Engineer: The binder covers a largely hydrophobic patch of helix, along with a nearby loop and strands, on a phorbol-ester/DAG-type domain-containing protein from ladybird beetles (Coccinellidae).

The target sequence: MSASSNLENQEWTCKLCNHIIMMKPLSCLICDNNYHENCAKRLRGTFIGNCDYVCKKCDNEYFAQVRHLLDSDSISEENKKVIILLMNIIESKDEIIASKNSYIKLLQTKIQNQEDKLKALSDI

The starting design, an 88-residue minibinder: VSLEERLAQQQNIRDIQRLVNDVKELLEYVARNGKGPFREAAAETIDEIDPLVDEFVTNSPSEDPAAQRRAFRRELFRILFRFIRSLA

The two are predicted to dock like this:
Amino acid sequence: MSASSNLENQEWTCKLCNHIIMMKPLSCLICDNNYHENCAKRLRGTFIGNCDYVCKKCDNEYFAQVRHLLDSDSISEENKKVIILLMNIIESKDEIIASKNSYIKLLQTKIQNQEDKLKALSDI
Amino acid sequence: VSLEERLAQQQNIRDIQRLVNDVKELLEYVARNGKGPFREAAAETIDEIDPLVDEFVTNSPSEDPAAQRRAFRRELFRILFRFIRSLA
Repeated sequence: MSASSNLENQEWTCKLCNHIIMMKPLSCLICDNNYHENCAKRLRGTFIGNCDYVCKKCDNEYFAQVRHLLDSDSISEENKKVIILLMNIIESKDEIIASKNSYIKLLQTKIQNQEDKLKALSDI
Repeated sequence: VSLEERLAQQQNIRDIQRLVNDVKELLEYVARNGKGPFREAAAETIDEIDPLVDEFVTNSPSEDPAAQRRAFRRELFRILFRFIRSLA
């Protein structure tokens, strides 16, 4: 039995149903457990970037903490924006990544313009 | 090392560098312009990310480049969650 298994035909075991996964397992990004595609959907896990799966347990442990922080009144709105932008980058949402890049470039341009103005005044 | 493995490694490096550049631009803004301990947390987070990227870039090509990319994203994700928690 073990001799018939090799790396090219690696067998995965689904953590939910404990049956062999013949191809294309979904692996949780955080805990690395493997699941059938349908089993992963029954667990109500989350997909990141269309390719990365996060199981419900790890979603609750990590993403739920972020959601609680974003609902908190003790965190400034500026810091909430930073957290939201980081999470959108990690989730690889193309539209949000483009907005973040535009926002960062705007901030960098404002800083550069202020530095250029200060340099020009010192030359006088 | 096959041509296919080298091309997959190059693509992984580009994807990872793009992701890290986006994260670092935001962290660098916070480290320069943020308030209180948030500035220091951002700077420390950058210091944790840099060696992770260096290790990934210098690694040999892998037979399973998707798994290699997932492992990097997993470690980066854990670093970023520590940063986010430091805001609490």

Analyst: Its first and third helices make most of the contacts. Every structure and binding effect we discuss is a computed prediction, not a measurement. Each variant is compared with the baseline, the best design up to that point.

Engineer: Binder F83, in helix 3, rests against target L86. What does F83I do?

Analyst: It is expected to reduce affinity sharply, and no reliable binding pose emerges. A shorter, beta-branched side chain probably cannot fill the ring's space.

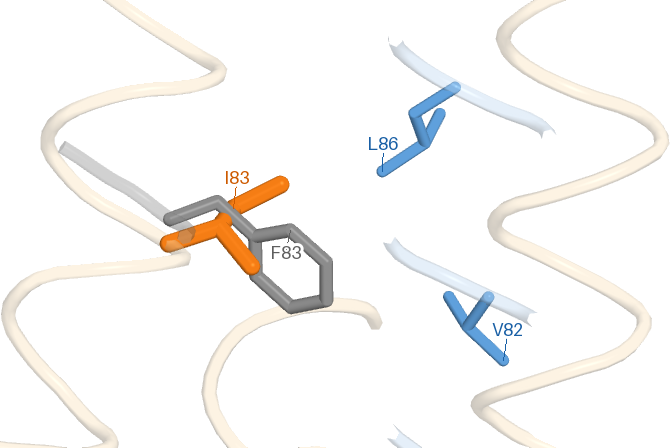
F83I near target V82 and L86, with the old side chain gray, the new one orange and target residues blue. The close-ups each come from a single predicted structure, whose polar contacts are dashed; a bond that most other predictions lack is treated as absent in the text.

Engineer: Binder R85 lies against target Y62 and hydrogen-bonds to Q65, while terminal A88 grazes target L69. What about R85E/A88I?

Analyst: A large predicted loss, with no dependable pose. Reversing the charge near target E61 could be responsible, as could the added bulk at 88.

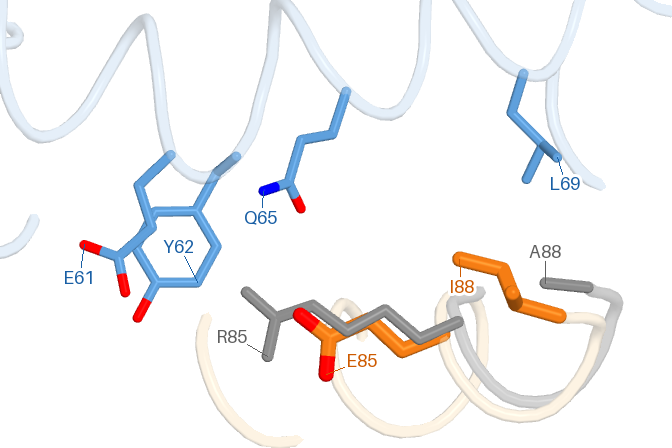
R85E/A88I with target E61, Y62, Q65 and L69.

Engineer: In R70Y/F81I, binder R70 only brushes target S27, L29 and D52, while F81 sits among target Y62, F63, V66 and M87.

Analyst: The modelled interface deteriorates badly, and the binder's placement becomes uncertain. Losing the well-surrounded ring is a plausible cause, though R70Y may contribute.

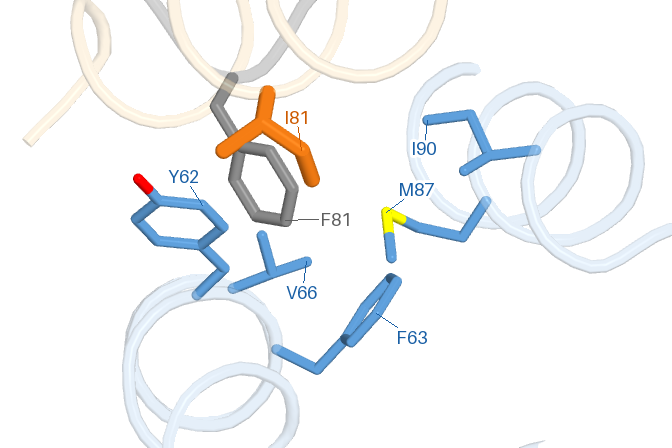
F81I with target Y62, F63, V66, M87 and I90.

Engineer: F81S/L87T changes that same ring, plus a binder leucine that contacts target I83.

Analyst: This is predicted to be severely damaging, leaving no trustworthy pose. Both replacements are smaller and more polar, so they presumably cover the hydrophobic surface poorly.

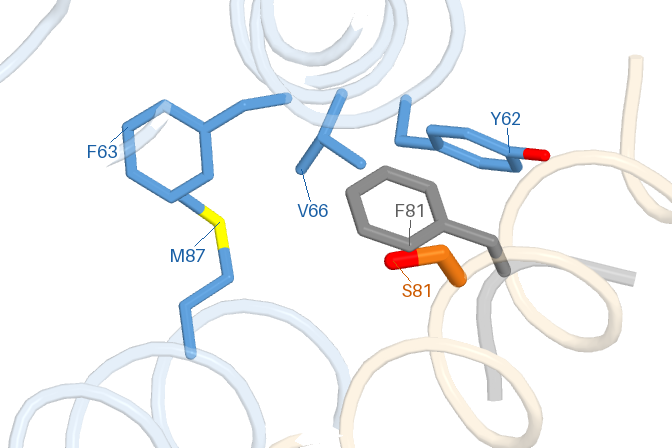
F81S with target Y62, F63, V66 and M87.

Engineer: Binder V23, in helix 1, makes glancing contact with target L86 and I89. How does V23Q fare?

Analyst: The modelled interaction gets much weaker, with no convincing pose. There may be too little room here for a longer polar side chain.

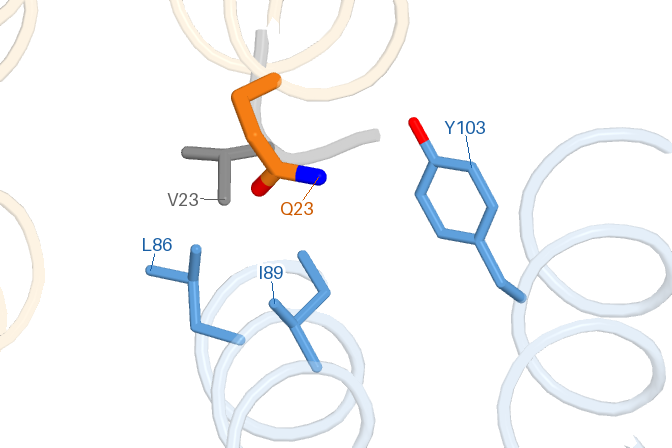
V23Q with target L86, I89 and Y103.

Engineer: And Y29V/R70V? Binder Y29 leans on target L107, and R70 has its light contacts around target L29.

Analyst: Another large predicted loss, again without a credible pose. Valine shortens both side chains and removes a charge at 70, but the two effects cannot be separated.

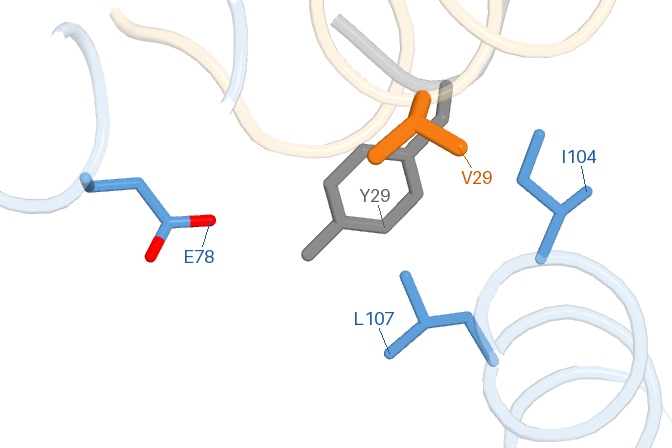
Y29V with target E78, I104 and L107.

Engineer: Binder V57, in helix 2, has no stable target contact, while F77 meets target I30 and I90. What happens with V57I/F77I?

Analyst: The pair is predicted to be tolerated, with no clear gain, so the baseline stays. The binder shifts, and I77 touches target L29 and I90, while I57 remains off the interface. Apparently a sizeable aliphatic residue can serve at 77.

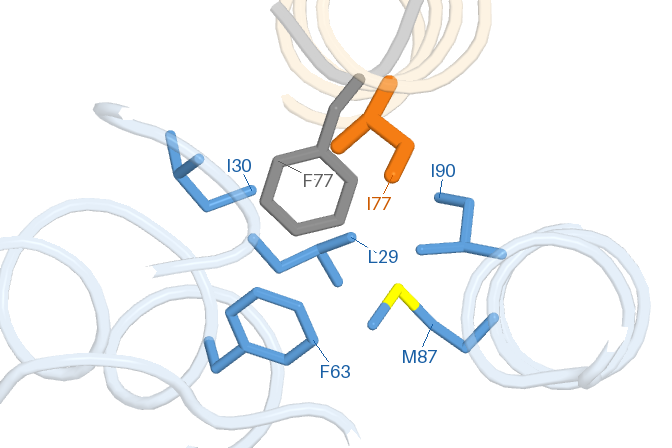
F77I with target L29, I30, F63, M87 and I90.

Engineer: Binder L19, in helix 1, just reaches target I89. What about L19F?

Analyst: It is expected to reduce affinity. The ring contacts target I89 and I90, but the binder moves and its R78 loses a hydrogen bond to the target I30 backbone. Extra local packing seems to cost fit elsewhere.

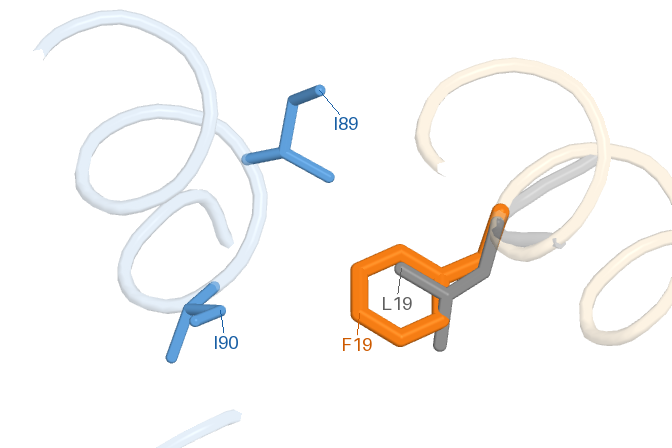
L19F with target I89 and I90.

Engineer: For R32K/N33F, binder R32 skims target I111, and N33 has no lasting contact.

Analyst: Predicted affinity is essentially unchanged, and the baseline stays. Neither new residue engages the target steadily, which may explain it, although binder F81 loses touch with target F63.

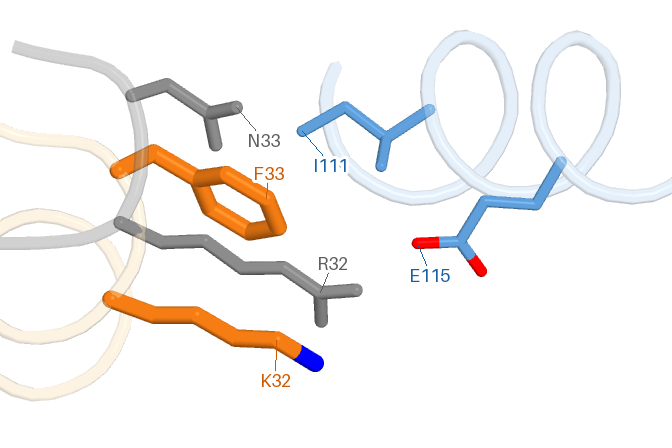
R32K/N33F with target I111 and E115.

Engineer: F77V/F81L replaces the binder ring on target I30 and I90, and the one among Y62, F63, V66 and M87.

Analyst: The modelled interface deteriorates. In a shifted pose, V77 keeps only target I90, and L81 meets I30 and F63 but leaves Y62, V66 and M87. Hydrophobic character alone seems insufficient when both side chains shrink.

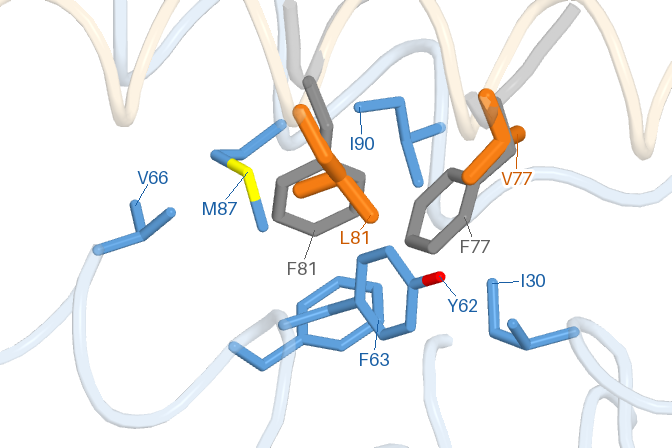
F77V/F81L with target I30, Y62, F63, V66, M87 and I90.

Engineer: Binder R74 lies on target L29 and I30 and forms a salt bridge with D32. Binder R78 hydrogen-bonds to the target I30 backbone. What does R74K/R78L do?

Analyst: It is predicted to be advantageous and becomes the baseline. The pose adjusts, and K74 supplies the bond to the I30 backbone, while L78 and binder F77 settle against target Y62. Binder R70 also gains packing on target L29. The pair may divide the work better, with lysine serving the backbone and leucine the aromatic ring.

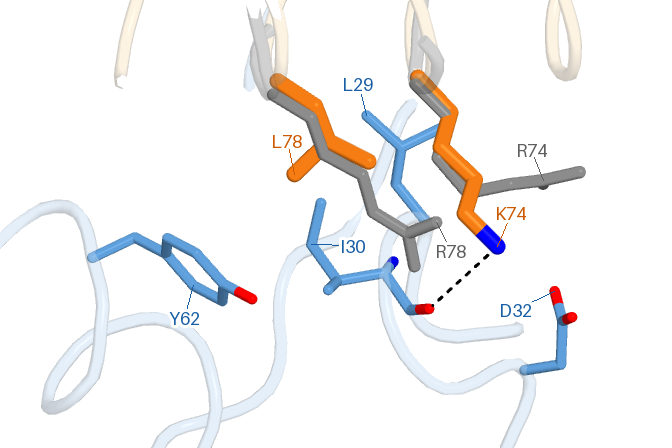
R74K/R78L with target L29, I30, D32 and Y62.

Engineer: On that baseline, binder L26 in helix 1 presses on target L85 and L86. What about L26V?

Analyst: The modelled interaction gets stronger, so V26 is carried forward. It keeps both contacts, while binder F81 picks up target F63 and M87, and binder I84 reaches L86. Binder R73 loses hydrogen bonds and L19 loosens from target I89, but the smaller residue may let helix 3 seat better.

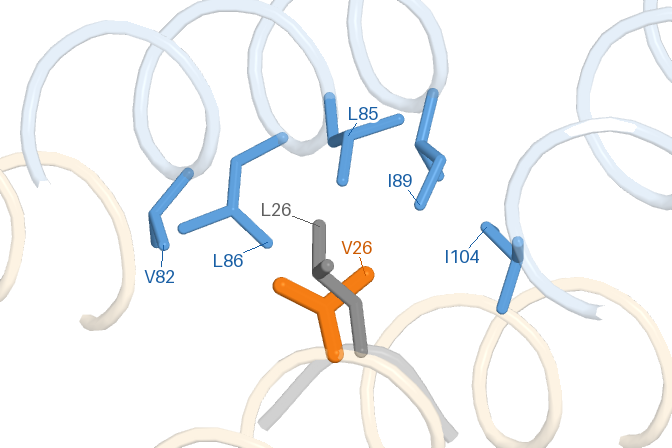
L26V with target V82, L85, L86, I89 and I104.

Engineer: In V23S/D64P, binder V23 now grazes only target I89, and D64 sits in a loop with no consistent target contact.

Analyst: A predicted gain, and both mutations join the baseline. S23 lightly touches target L86 and I89, and binder F81 adds target I90. Given V23Q, small size may matter more than polarity at 23. Proline might instead help by stiffening the loop, so neither gets sole credit.

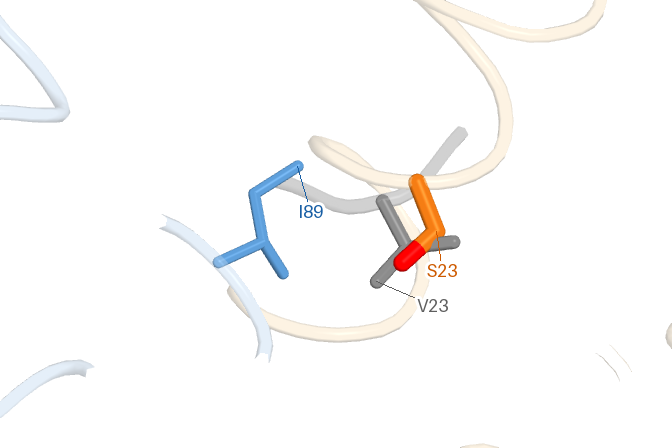
V23S with target I89.

Engineer: Binder E25 brushes target K105. Binder R85 rests on target Y62 and hydrogen-bonds to Q65 and the E61 backbone. How about E25L/R85K?

Analyst: The modelled interaction is about as strong as before, and the baseline stays. L25 makes no steady contact, and K85 only skims those partners. The arginine's hydrogen bonds look dispensable, at least when the positive charge remains.

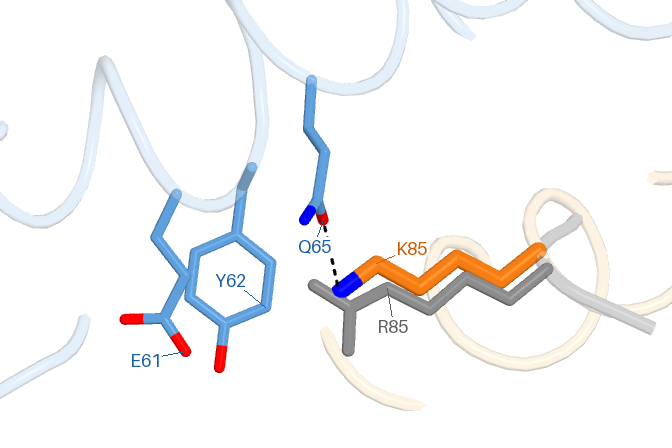
R85K with target E61, Y62 and Q65.

Engineer: Binder K74 currently contacts target L29, the I30 backbone and, through a salt bridge, D32. F83 still rests on target L86. What comes of K74R/F83L?

Analyst: The pair is expected to reduce affinity greatly. R74 bonds to the L29 and I30 backbones but lacks the salt bridge, and L83 hardly reaches L86. The binder shifts, loosening its L87 and A88. The earlier F83I result makes the missing ring a suspect, though R74 may share the blame.

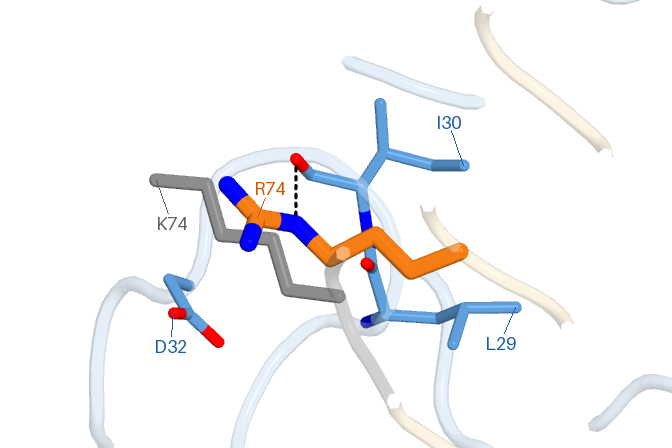
K74R with target L29, I30 and D32.

Engineer: Binder L80 contacts target I90, and A88 now nestles against target L69 and I75. What about L80M/A88P?

Analyst: It is predicted to be damaging. M80 keeps I90 and adds target L86, but P88 only grazes target S74 and I75. Binder L87 loses its backbone hydrogen bond to target N79 and its packing on N79 and V82. Proline may distort the end of the helix, though it is not isolated here.

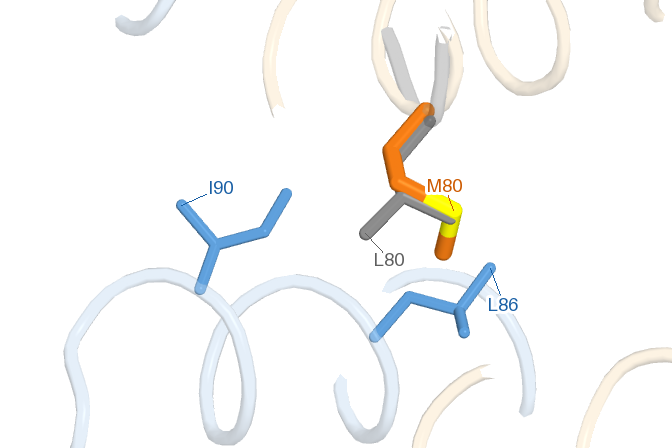
L80M with target L86 and I90.

Engineer: Binder F81 is now surrounded by target Y62, F63, V66, M87 and I90. What does F81E do?

Analyst: The modelled interaction gets far weaker. Of those partners, E81 keeps only Y62, and binder R85 loses its packing there. This mutation isolates position 81, and the likely problem is trading a broad nonpolar ring for a charge in a hydrophobic pocket.

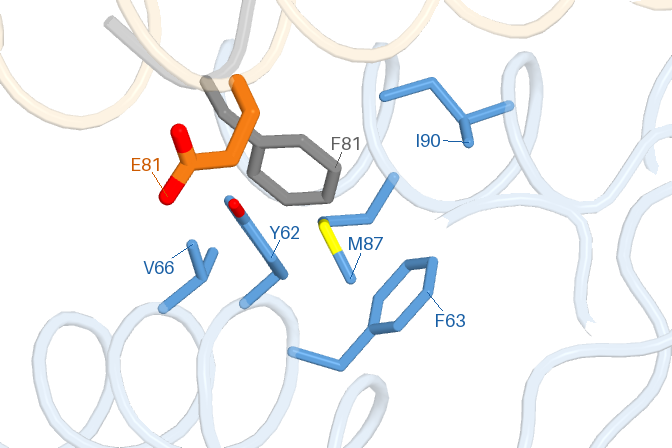
F81E with target Y62, F63, V66, M87 and I90.

Engineer: And E25M, at the binder glutamate that lightly touches target K105?

Analyst: It is predicted to be neutral, so the baseline stays. M25 lies against target Q108, a contact that is probably too peripheral to matter much.

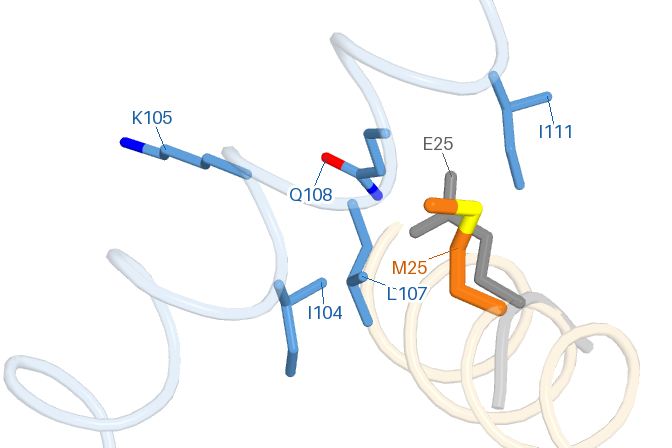
E25M with target I104, K105, L107, Q108 and I111.

Engineer: Which design comes out best overall?

Analyst: The one carrying V23S/L26V/D64P/R74K/R78L. It is expected to enhance affinity greatly over the start, and its interface is predicted with confidence.

Its sequence: VSLEERLAQQQNIRDIQRLVNDSKEVLEYVARNGKGPFREAAAETIDEIDPLVDEFVTNSPSEPPAAQRRAFRKELFLILFRFIRSLA

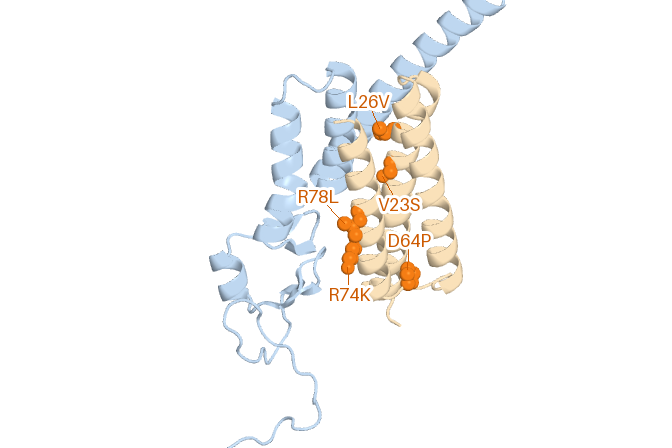
The final complex, with the target pale blue, the binder pale orange and side chains that differ from the start as orange spheres.

Engineer: So what does this target want from a binder?

Analyst: The predictions favor a hydrophobic face on helix 3, with F81 in the pocket formed by target Y62, F63, V66, M87 and I90, and F83 against target L86. Binder L78, L80, I84 and L87 extend that face, and position 77 appears to accept phenylalanine or isoleucine.

Around it, they favor positive side chains: binder R70 and K74 by target D32 and the nearby backbone, R73 by target D52, and arginine or lysine at 85. Helix 1 does best with compact residues facing the target, valine at 26 and, alongside P64, serine at 23. Binder positions 25, 32 and 33 show little to gain.

The predictions argue against replacing either ring at 81 or 83, especially with a charge at 81, and against adding bulk at 19 or 23. On less direct evidence, they also disfavor an acid at 85, isoleucine or proline at 88, and shrinking binder Y29 or replacing R70.